The target is an acyl-CoA thioester hydrolase of the YbgC/YbaW family from Carnobacterium.

Target sequence: MKLEPYYRKVFFYETDQMGIVHHSNVIRWFEEARFDLLDQLGYGSGFLEEEGLGSPVLDVACQYKTMVRFNDELTIRIGVKSNSSARLTFNYLVLHGDKIAASGETTHCFINKAGKIISLKRQYPVLYQTLEQLKEENK

Starting minibinder: ELILRDSDGVPWRLSEVAAALGLSDSDFEVDVEPDGVGYYQLPSEPDGMYTDQQFADLARAARQ

The predicted pose of the binder on its target:
């Protein structure tokens, strides 16, 4: 399926006095890219609200490769690394031109209103199969 | 065999949890992640799963 990368520019408030990005902002960019992907799939915040679902972050990992500065234009590529009935792992590449500035992963589950973990495979099989397709395309 | 830790950190064998809840092997489903973590679904509660801690906490409560 055809998906667009997430494009963003580094904002001034994300940088220190030297114009260098504080490392915590990269994790926020992962979240932006994740919601952008879900929106493109039709499973964005509207879907989560309608279904009464939360999608908490279980784990975050980030590797910082090059410094990124105010006004740098970034391309963030996101893919599905693993997809089980209970857990979903995305991987990320933060690109500045031809260089990888950072990479990382996030792992999530989905919870219902009662706070119980749901099985996407059993309860949302179309979403589950879409994520399976993205995982295969990410190989 | 899966080992579940309750909210007090006490280890439970899955068979002990099932026994405390009066369940046989066919009374629930387990989804096991590659790291060995399990999620447990009861037929009577189709809308969600328990974590290992939550499932063990049920057994602890039932034993008391």
């Amino acid at each position: 399926m055809k998906l667009e990368p997430y494009y963003r520019k580094v904002f001034f408030y994300e940088t220190d006095q030297m114009g260098i990005v504080h490392h915590s902002n990269v994790i926020r960019w992962f979240e932006e890219a994740r919601f952008d992907l879900l929106d493109q799939l039709g499973y964005g915040s509207g879907f989560l609200e309608e279904e009464g679902l939360g999608s908490p972050v279980l784990d975050v990992a980030c590797q910082y490769k090059t410094m990124v500065r105010f006004n740098d234009e970034l391309t963030i590529r996101i893919g599905v690394k693993s997809n089980s009935s209970a857990r979903l792992t995305f991987n990320y590449l933060v690109l500045h031109g031809d260089k990888i500035a950072a990479s990382g992963e996030t792992t999530h589950c989905f919870i219902n209103k009662a706070g119980k973990i749901i099985s996407l495979k059993r309860q949302y099989p179309v979403l589950y199969q879409t994520l399976e397709q993205l995982k295969e395309e990410n190989k | 065999e899966l080992i579940l830790r309750d909210s007090d950190g006490v280890p439970w064998r899955l068979s002990e949890v099932a026994a405390a809840l009066g369940l046989s092997d066919s009374d629930f489903e387990v989804d096991v992640e590659p790291d060995g973590v399990g999620y447990y679904q009861l037929p009577s509660e189709p809308d969600g799963m328990y974590t290992d801690q939550q499932f063990a906490d049920l057994a602890r409560a039932a034993r008391q």

All structures, and all verdicts on whether binding rises, falls or holds steady, are computed rather than measured.

## Candidate 1

Problem: Does E33K+D35S+Y50V make a better binder than the starting design, the initial baseline?

Solution: No, it is predicted to be far poorer. In the baseline, binder Glu33 hydrogen-bonds to target Ser84 and rests against target Arg87, Asp35 forms a salt bridge with that arginine, and Tyr50 lies against target Lys116. The variant cannot be placed reliably; losing negative charge near the arginine may contribute.

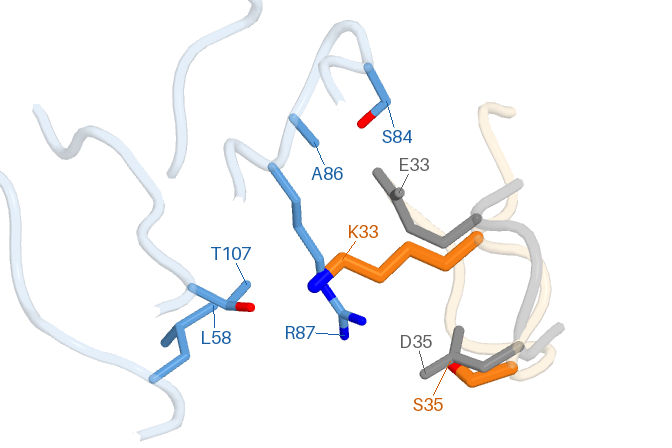
E33K+D35S is overlaid on the earlier pose near target Ser84 and Arg87, with old side chains gray, new ones orange and target residues blue. Only one of the repeated predictions is pictured each time, with dashes for its possible hydrogen bonds; only those that persist from model to model count as bonds in the text.

## Candidate 2

Problem: Does the Y39A variant bind more tightly or more loosely than the baseline?

Solution: Far more loosely, by prediction. Binder Tyr39 packs against target Ala86 and Ile117 and hydrogen-bonds to target Arg87. Alanine has neither ring nor hydroxyl, which probably explains why no convincing complex emerges.

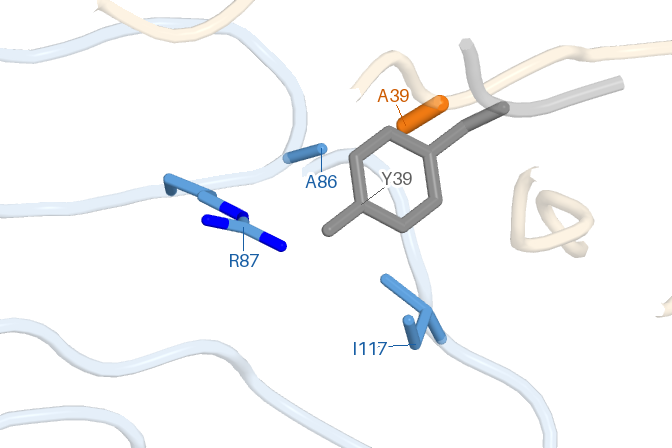
Y39A is shown with target Ala86, Arg87 and Ile117.

## Candidate 3

Problem: Could E33I+D35S+Q41I give the binder a tighter hold?

Solution: No, the predicted hold is much looser. The binder gives up its acids beside target Arg87, along with the Gln41 amide that hydrogen-bonds to target Arg122. Its placement becomes uncertain, and no single substitution can be blamed.

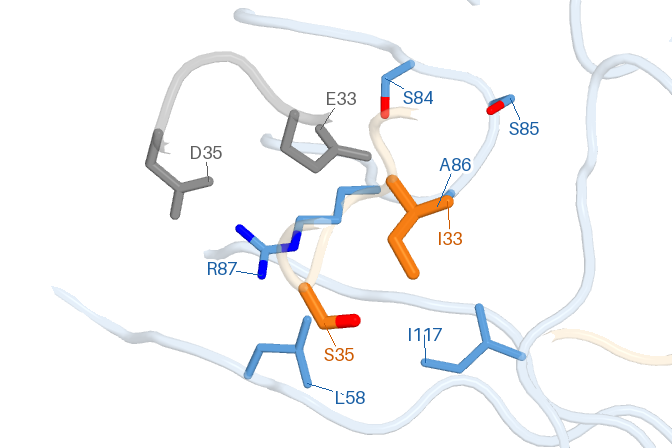
E33I+D35S is overlaid on the earlier pose near target Ser84 and Arg87.

## Candidate 4

Problem: Is the P46T version a better binder?

Solution: Yes, it is predicted to be better and becomes the baseline. Proline and threonine alike only graze target Gln123. However, neighboring binder Asp47 gains packing and a salt bridge with target Lys116, plus a backbone hydrogen bond to target Gln123. Replacing the rigid proline may let this loop settle.

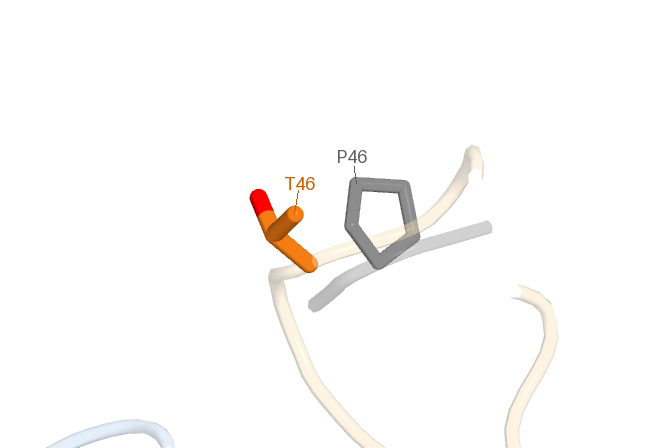
P46T is shown with no target residue close enough to draw.

## Candidate 5

Problem: Does E33Q+Y39E+Y50F tighten or loosen binding?

Solution: It loosens predicted binding greatly, leaving no dependable bound arrangement. Binder position 33 loses its charge beside target Arg87, position 39 its ring against target Ala86 and Ile117, and position 50 its hydroxyl. Their effects cannot be separated.

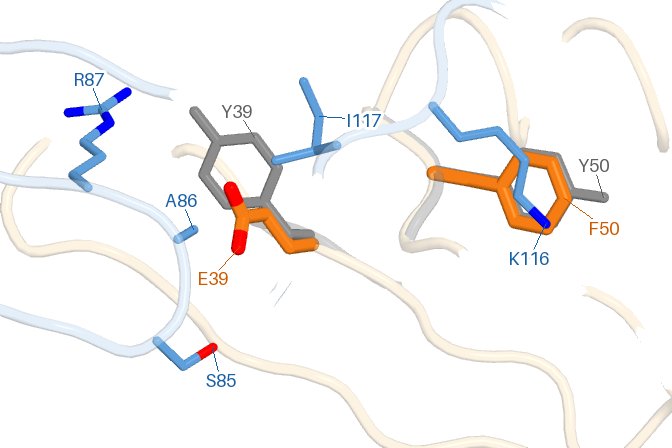
Y39E+Y50F is overlaid on the earlier pose near target Ala86, Arg87, Lys116 and Ile117.

## Candidate 6

Problem: Could E45D strengthen the binder's hold?

Solution: No, the computed hold is far weaker. The shorter acid keeps the salt bridge to target Lys116, but binder Asp47 loses its new contacts with target Lys116 and Gln123. In this baseline, shortening the side chain may disturb the loop.

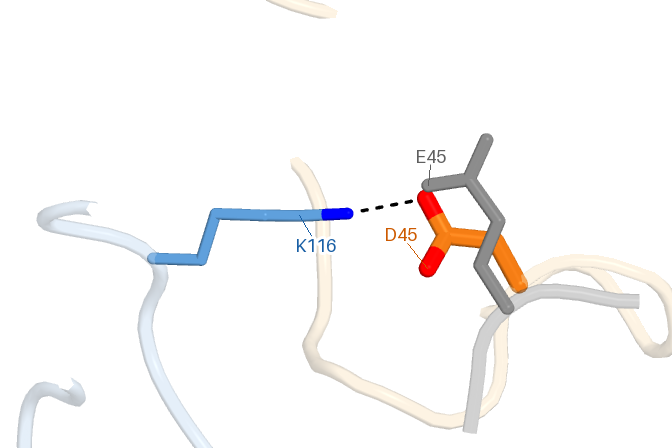
E45D is shown with target Lys116.

## Candidate 7

Problem: Does V37S make a better binder?

Solution: No, it is predicted to be poorer. On the binder's fourth strand, valine only brushes target Arg87, whereas serine hydrogen-bonds to it. The contacts do not explain the decline.

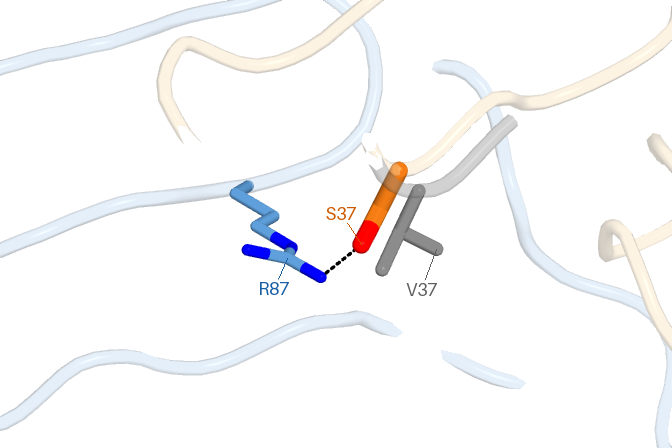
V37S is shown with target Arg87.

## Candidate 8

Problem: Does the V37S+Q41W+E45D variant bind more tightly or more loosely?

Solution: More tightly, by prediction, so all three substitutions enter the baseline. Where binder Gln41 rested against target Arg122, the broad tryptophan ring covers target Ser119, Arg122 and Gln123. Binder Ser37 hydrogen-bonds to target Arg87, Asp45 keeps the salt bridge to target Lys116, and Gly48 gains a backbone hydrogen bond to that lysine. V37S and E45D each hurt alone, but Q41W is never tested separately, so the credit belongs to the combination.

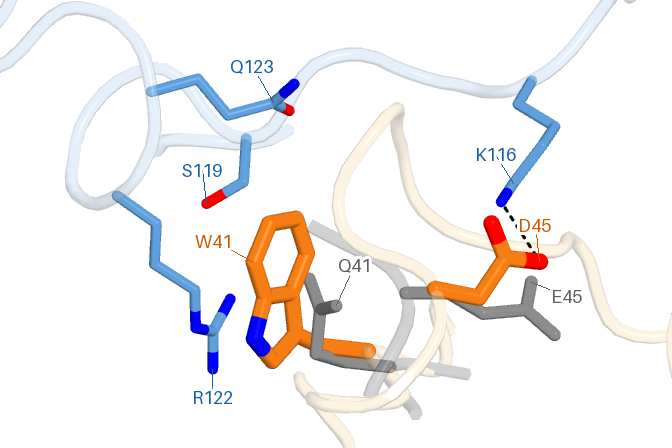
Q41W+E45D is shown with target Lys116, Ser119, Arg122 and Gln123.

## Candidate 9

Problem: Could E33K+Y39M+D45P give a tighter hold?

Solution: No, a far looser one is expected, with no trustworthy placement. Lysine brings positive charge toward target Arg87, methionine lacks tyrosine's hydroxyl for bonding to that arginine, and proline cannot form a salt bridge with target Lys116. Any of these could contribute.

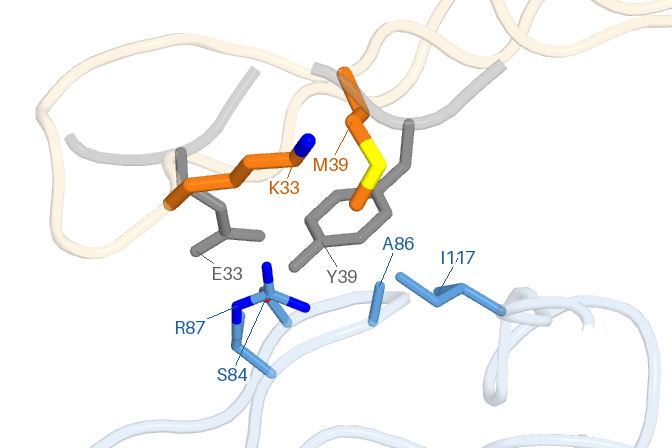
E33K+Y39M is shown with target Ser84, Ala86, Arg87 and Ile117.

## Candidate 10

Problem: Is the D35E+Y39F+M49Y version a better binder?

Solution: No, it is modelled as much poorer, and its docking is unresolved. Beside target Arg87, the binder's acid lengthens and Tyr39 loses its hydroxyl. Binder Met49, which fits against target Ala86, Ile117 and Ser119 and pairs backbones with that isoleucine, gives way to a ring that may be too bulky.

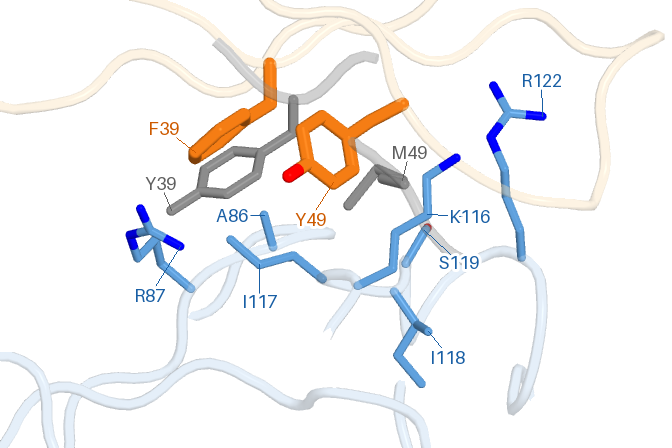
Y39F+M49Y is shown with target Ala86, Arg87, Ile117 and Ser119.

## Candidate 11

Problem: Does E33D tighten or loosen binding?

Solution: It loosens predicted binding sharply. Aspartate retains the contacts with target Ser84 and Arg87 and even adds a salt bridge to the latter. Yet binder Ser37 loses its hydrogen bond to that arginine, and Tyr39 its packing there. Binder Asp47 trades packing against target Lys116 for a hydrogen bond to target Asn112. The shorter acid may distort the surrounding fit.

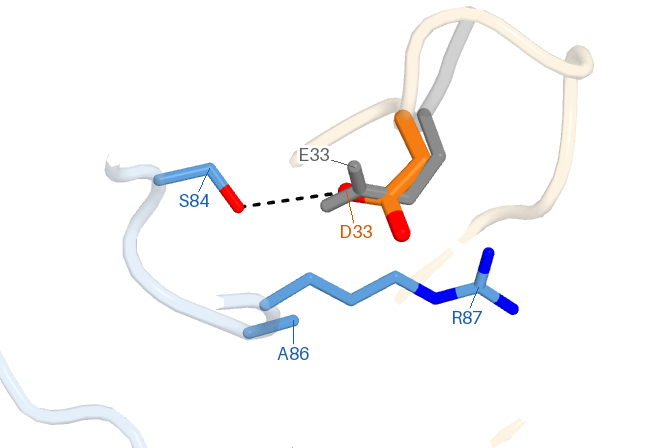
E33D is shown with target Ser84, Ala86 and Arg87.

## Candidate 12

Problem: Could S37T firm up the binder's hold?

Solution: No, the modelled hold is looser. Threonine preserves the hydrogen bond to target Arg87, but binder Tyr39 stops packing against that arginine. The added methyl group may crowd this spot.

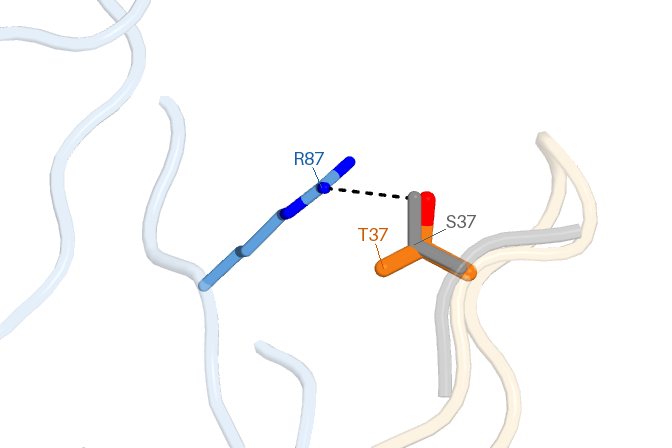
S37T is shown with target Arg87.

## Candidate 13

Problem: Does E33Q make a better binder?

Solution: No, a far poorer one is predicted. Glutamine hydrogen-bonds to target Arg87 instead of Ser84, and the binder shifts. Binder Glu29 and Asp31 find hydrogen bonds to target serines, but the salt bridges from Asp31 to target Arg122 and from Asp35 to target Arg87 break. Glutamate's charge apparently matters as well as its length.

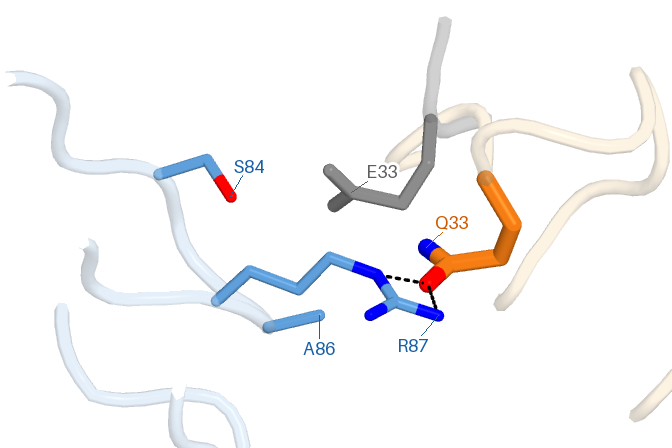
E33Q is shown with target Ser84, Ala86 and Arg87.

## Candidate 14

Problem: Does the E33T variant bind more tightly or more loosely?

Solution: Far more loosely in the prediction, which finds no clear binding position. Short, neutral threonine probably cannot reproduce glutamate's contacts with target Ser84 and Arg87.

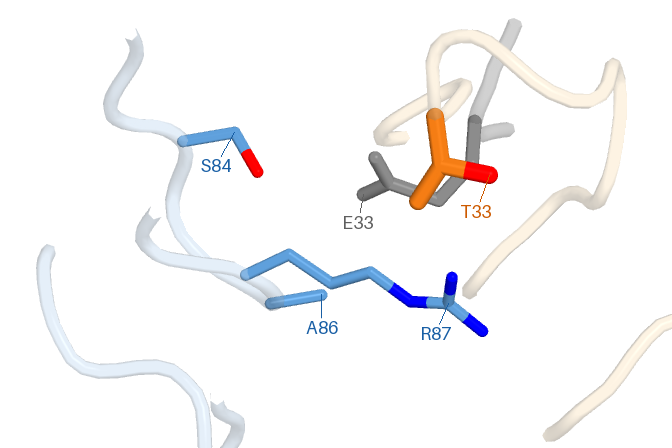
E33T is shown with target Ser84, Ala86 and Arg87.

## Candidate 15

Problem: Could D47L give a tighter hold?

Solution: No, the computed hold is much looser. Leucine keeps the loop's backbone hydrogen bonds to target Asn112 and Gln123 but loses the packing and salt bridge with target Lys116. Binder Thr51 and Gln54 also lose their contacts with target Ile117 and Gly115, respectively, suggesting that the acid anchors a longer stretch.

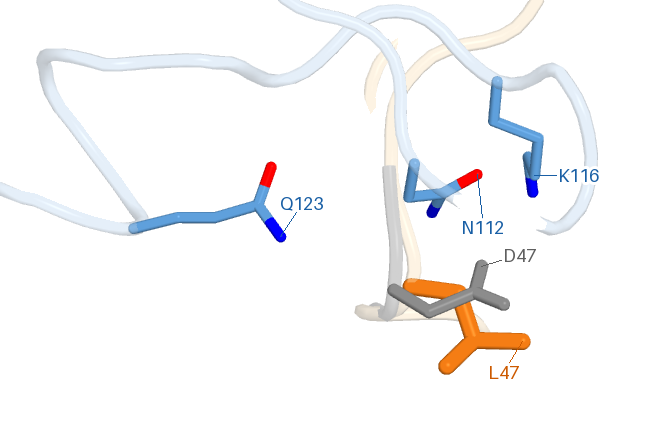
D47L is shown with target Asn112, Lys116 and Gln123.

## Candidate 16

Problem: Is the E29R+Y39R+D45L version a better binder?

Solution: No, it is predicted to be far poorer, with no credible complex. It removes the acids paired with target Arg122 and Lys116, along with binder Tyr39's ring. The new arginines may also repel target Arg122 and Arg87.

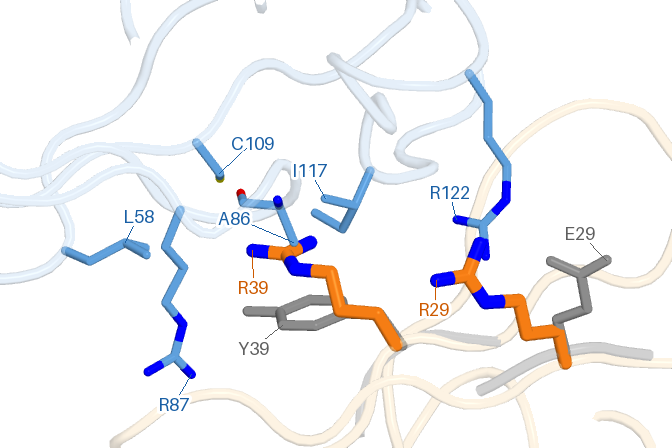
E29R+Y39R is overlaid on the earlier pose near target Ala86, Arg87, Ile117 and Arg122.

## Candidate 17

Problem: Does Q54R tighten or loosen binding?

Solution: It loosens computed binding greatly. From the binder's second helix, Gln54 hydrogen-bonds to the backbone of target Gly115. With arginine the placement becomes doubtful, perhaps because a longer, positive side chain fits poorly near target Lys116.

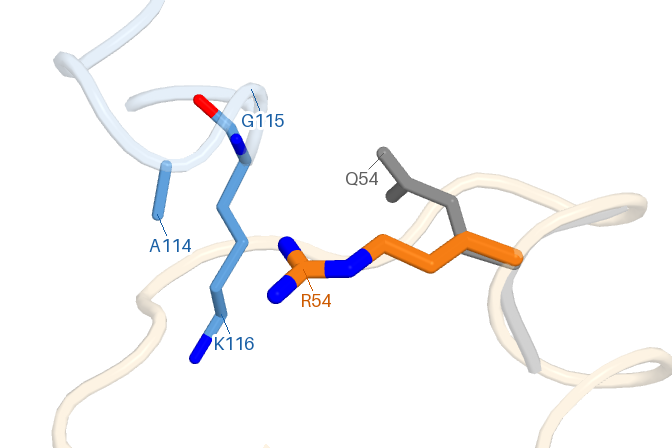
Q54R is overlaid on the earlier pose near target Ala114, Gly115 and Lys116.

## Candidate 18

Problem: Could D31E+M49L strengthen the hold?

Solution: No, a far weaker hold is predicted. Binder position 31 exchanges its salt bridge with target Arg122 for a hydrogen bond to target Ser85. Leucine keeps methionine's contacts, yet binder Asp47 loses its salt bridge, Thr51 its packing and Gln54 its hydrogen bond. Either substitution could be responsible.

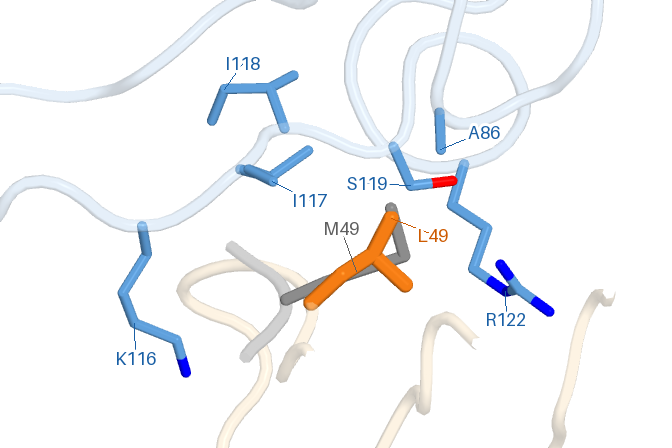
M49L is shown with target Ala86, Ile117 and Ser119.

## Candidate 19

Problem: Does S37A+P43K make a better binder?

Solution: Yes, it is predicted to be better, and both substitutions are kept. Alanine gives up serine's hydrogen bond and only skims target Arg87. Binder loop position 43 has no lasting target contact before or after, and binder Thr46 loses a backbone hydrogen bond to target Gln123. These contacts leave the gain unexplained.

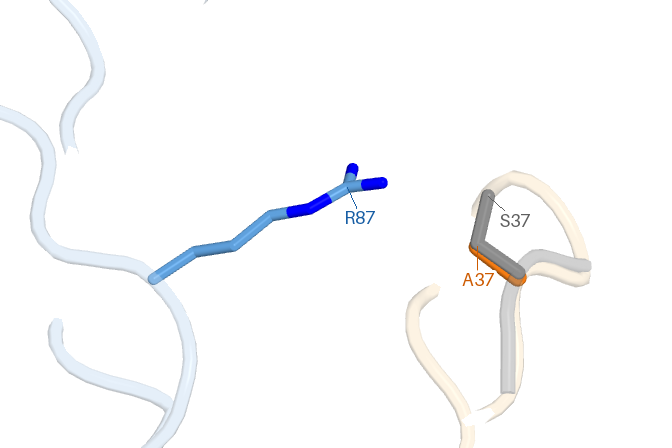
S37A is shown with target Arg87.

## What the predictions favor

Candidate 19 is the best design overall. It carries V37A+Q41W+P43K+E45D+P46T relative to the start and is predicted to bind far better, with a confidently modelled interface.

Final sequence: ELILRDSDGVPWRLSEVAAALGLSDSDFEVDVEPDGAGYYWLKSDTDGMYTDQQFADLARAARQ

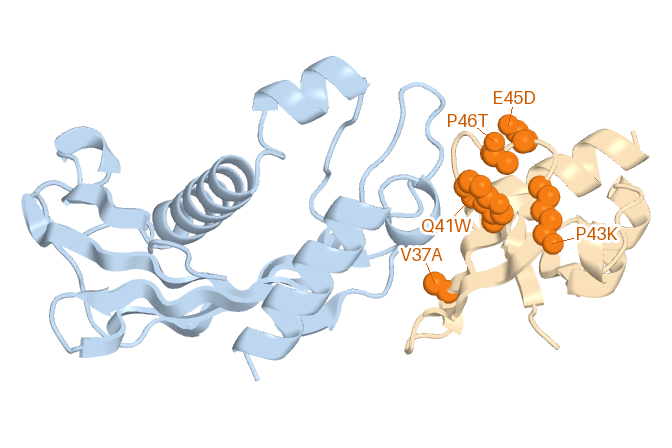
The final complex shows the target in pale blue, the binder in pale orange and side chains that differ from the start as orange spheres.

The predictions favor binder acids facing the target's positive side chains: Glu29 and Asp31 for target Arg122, Glu33 and Asp35 for target Arg87, and Asp45 and Asp47 for target Lys116. Length matters too: glutamate beats every replacement tried at position 33, and aspartate at 45 succeeds only in combination.

For packing, they favor binder Tyr39 and Met49 over target Ala86 and Ile117, with Trp41 across target Ser119, Arg122 and Gln123. Binder Tyr50 and Thr51 add packing, Gln54 supplies an amide for the target backbone, and Thr46 seems to help indirectly.

The predictions argue against adding positive charge opposite the target's arginines and lysine, removing binder Tyr39's ring, or neutralizing Glu33 or Asp47. They also caution against pursuing an extra hydrogen bond or salt bridge at the expense of neighboring contacts.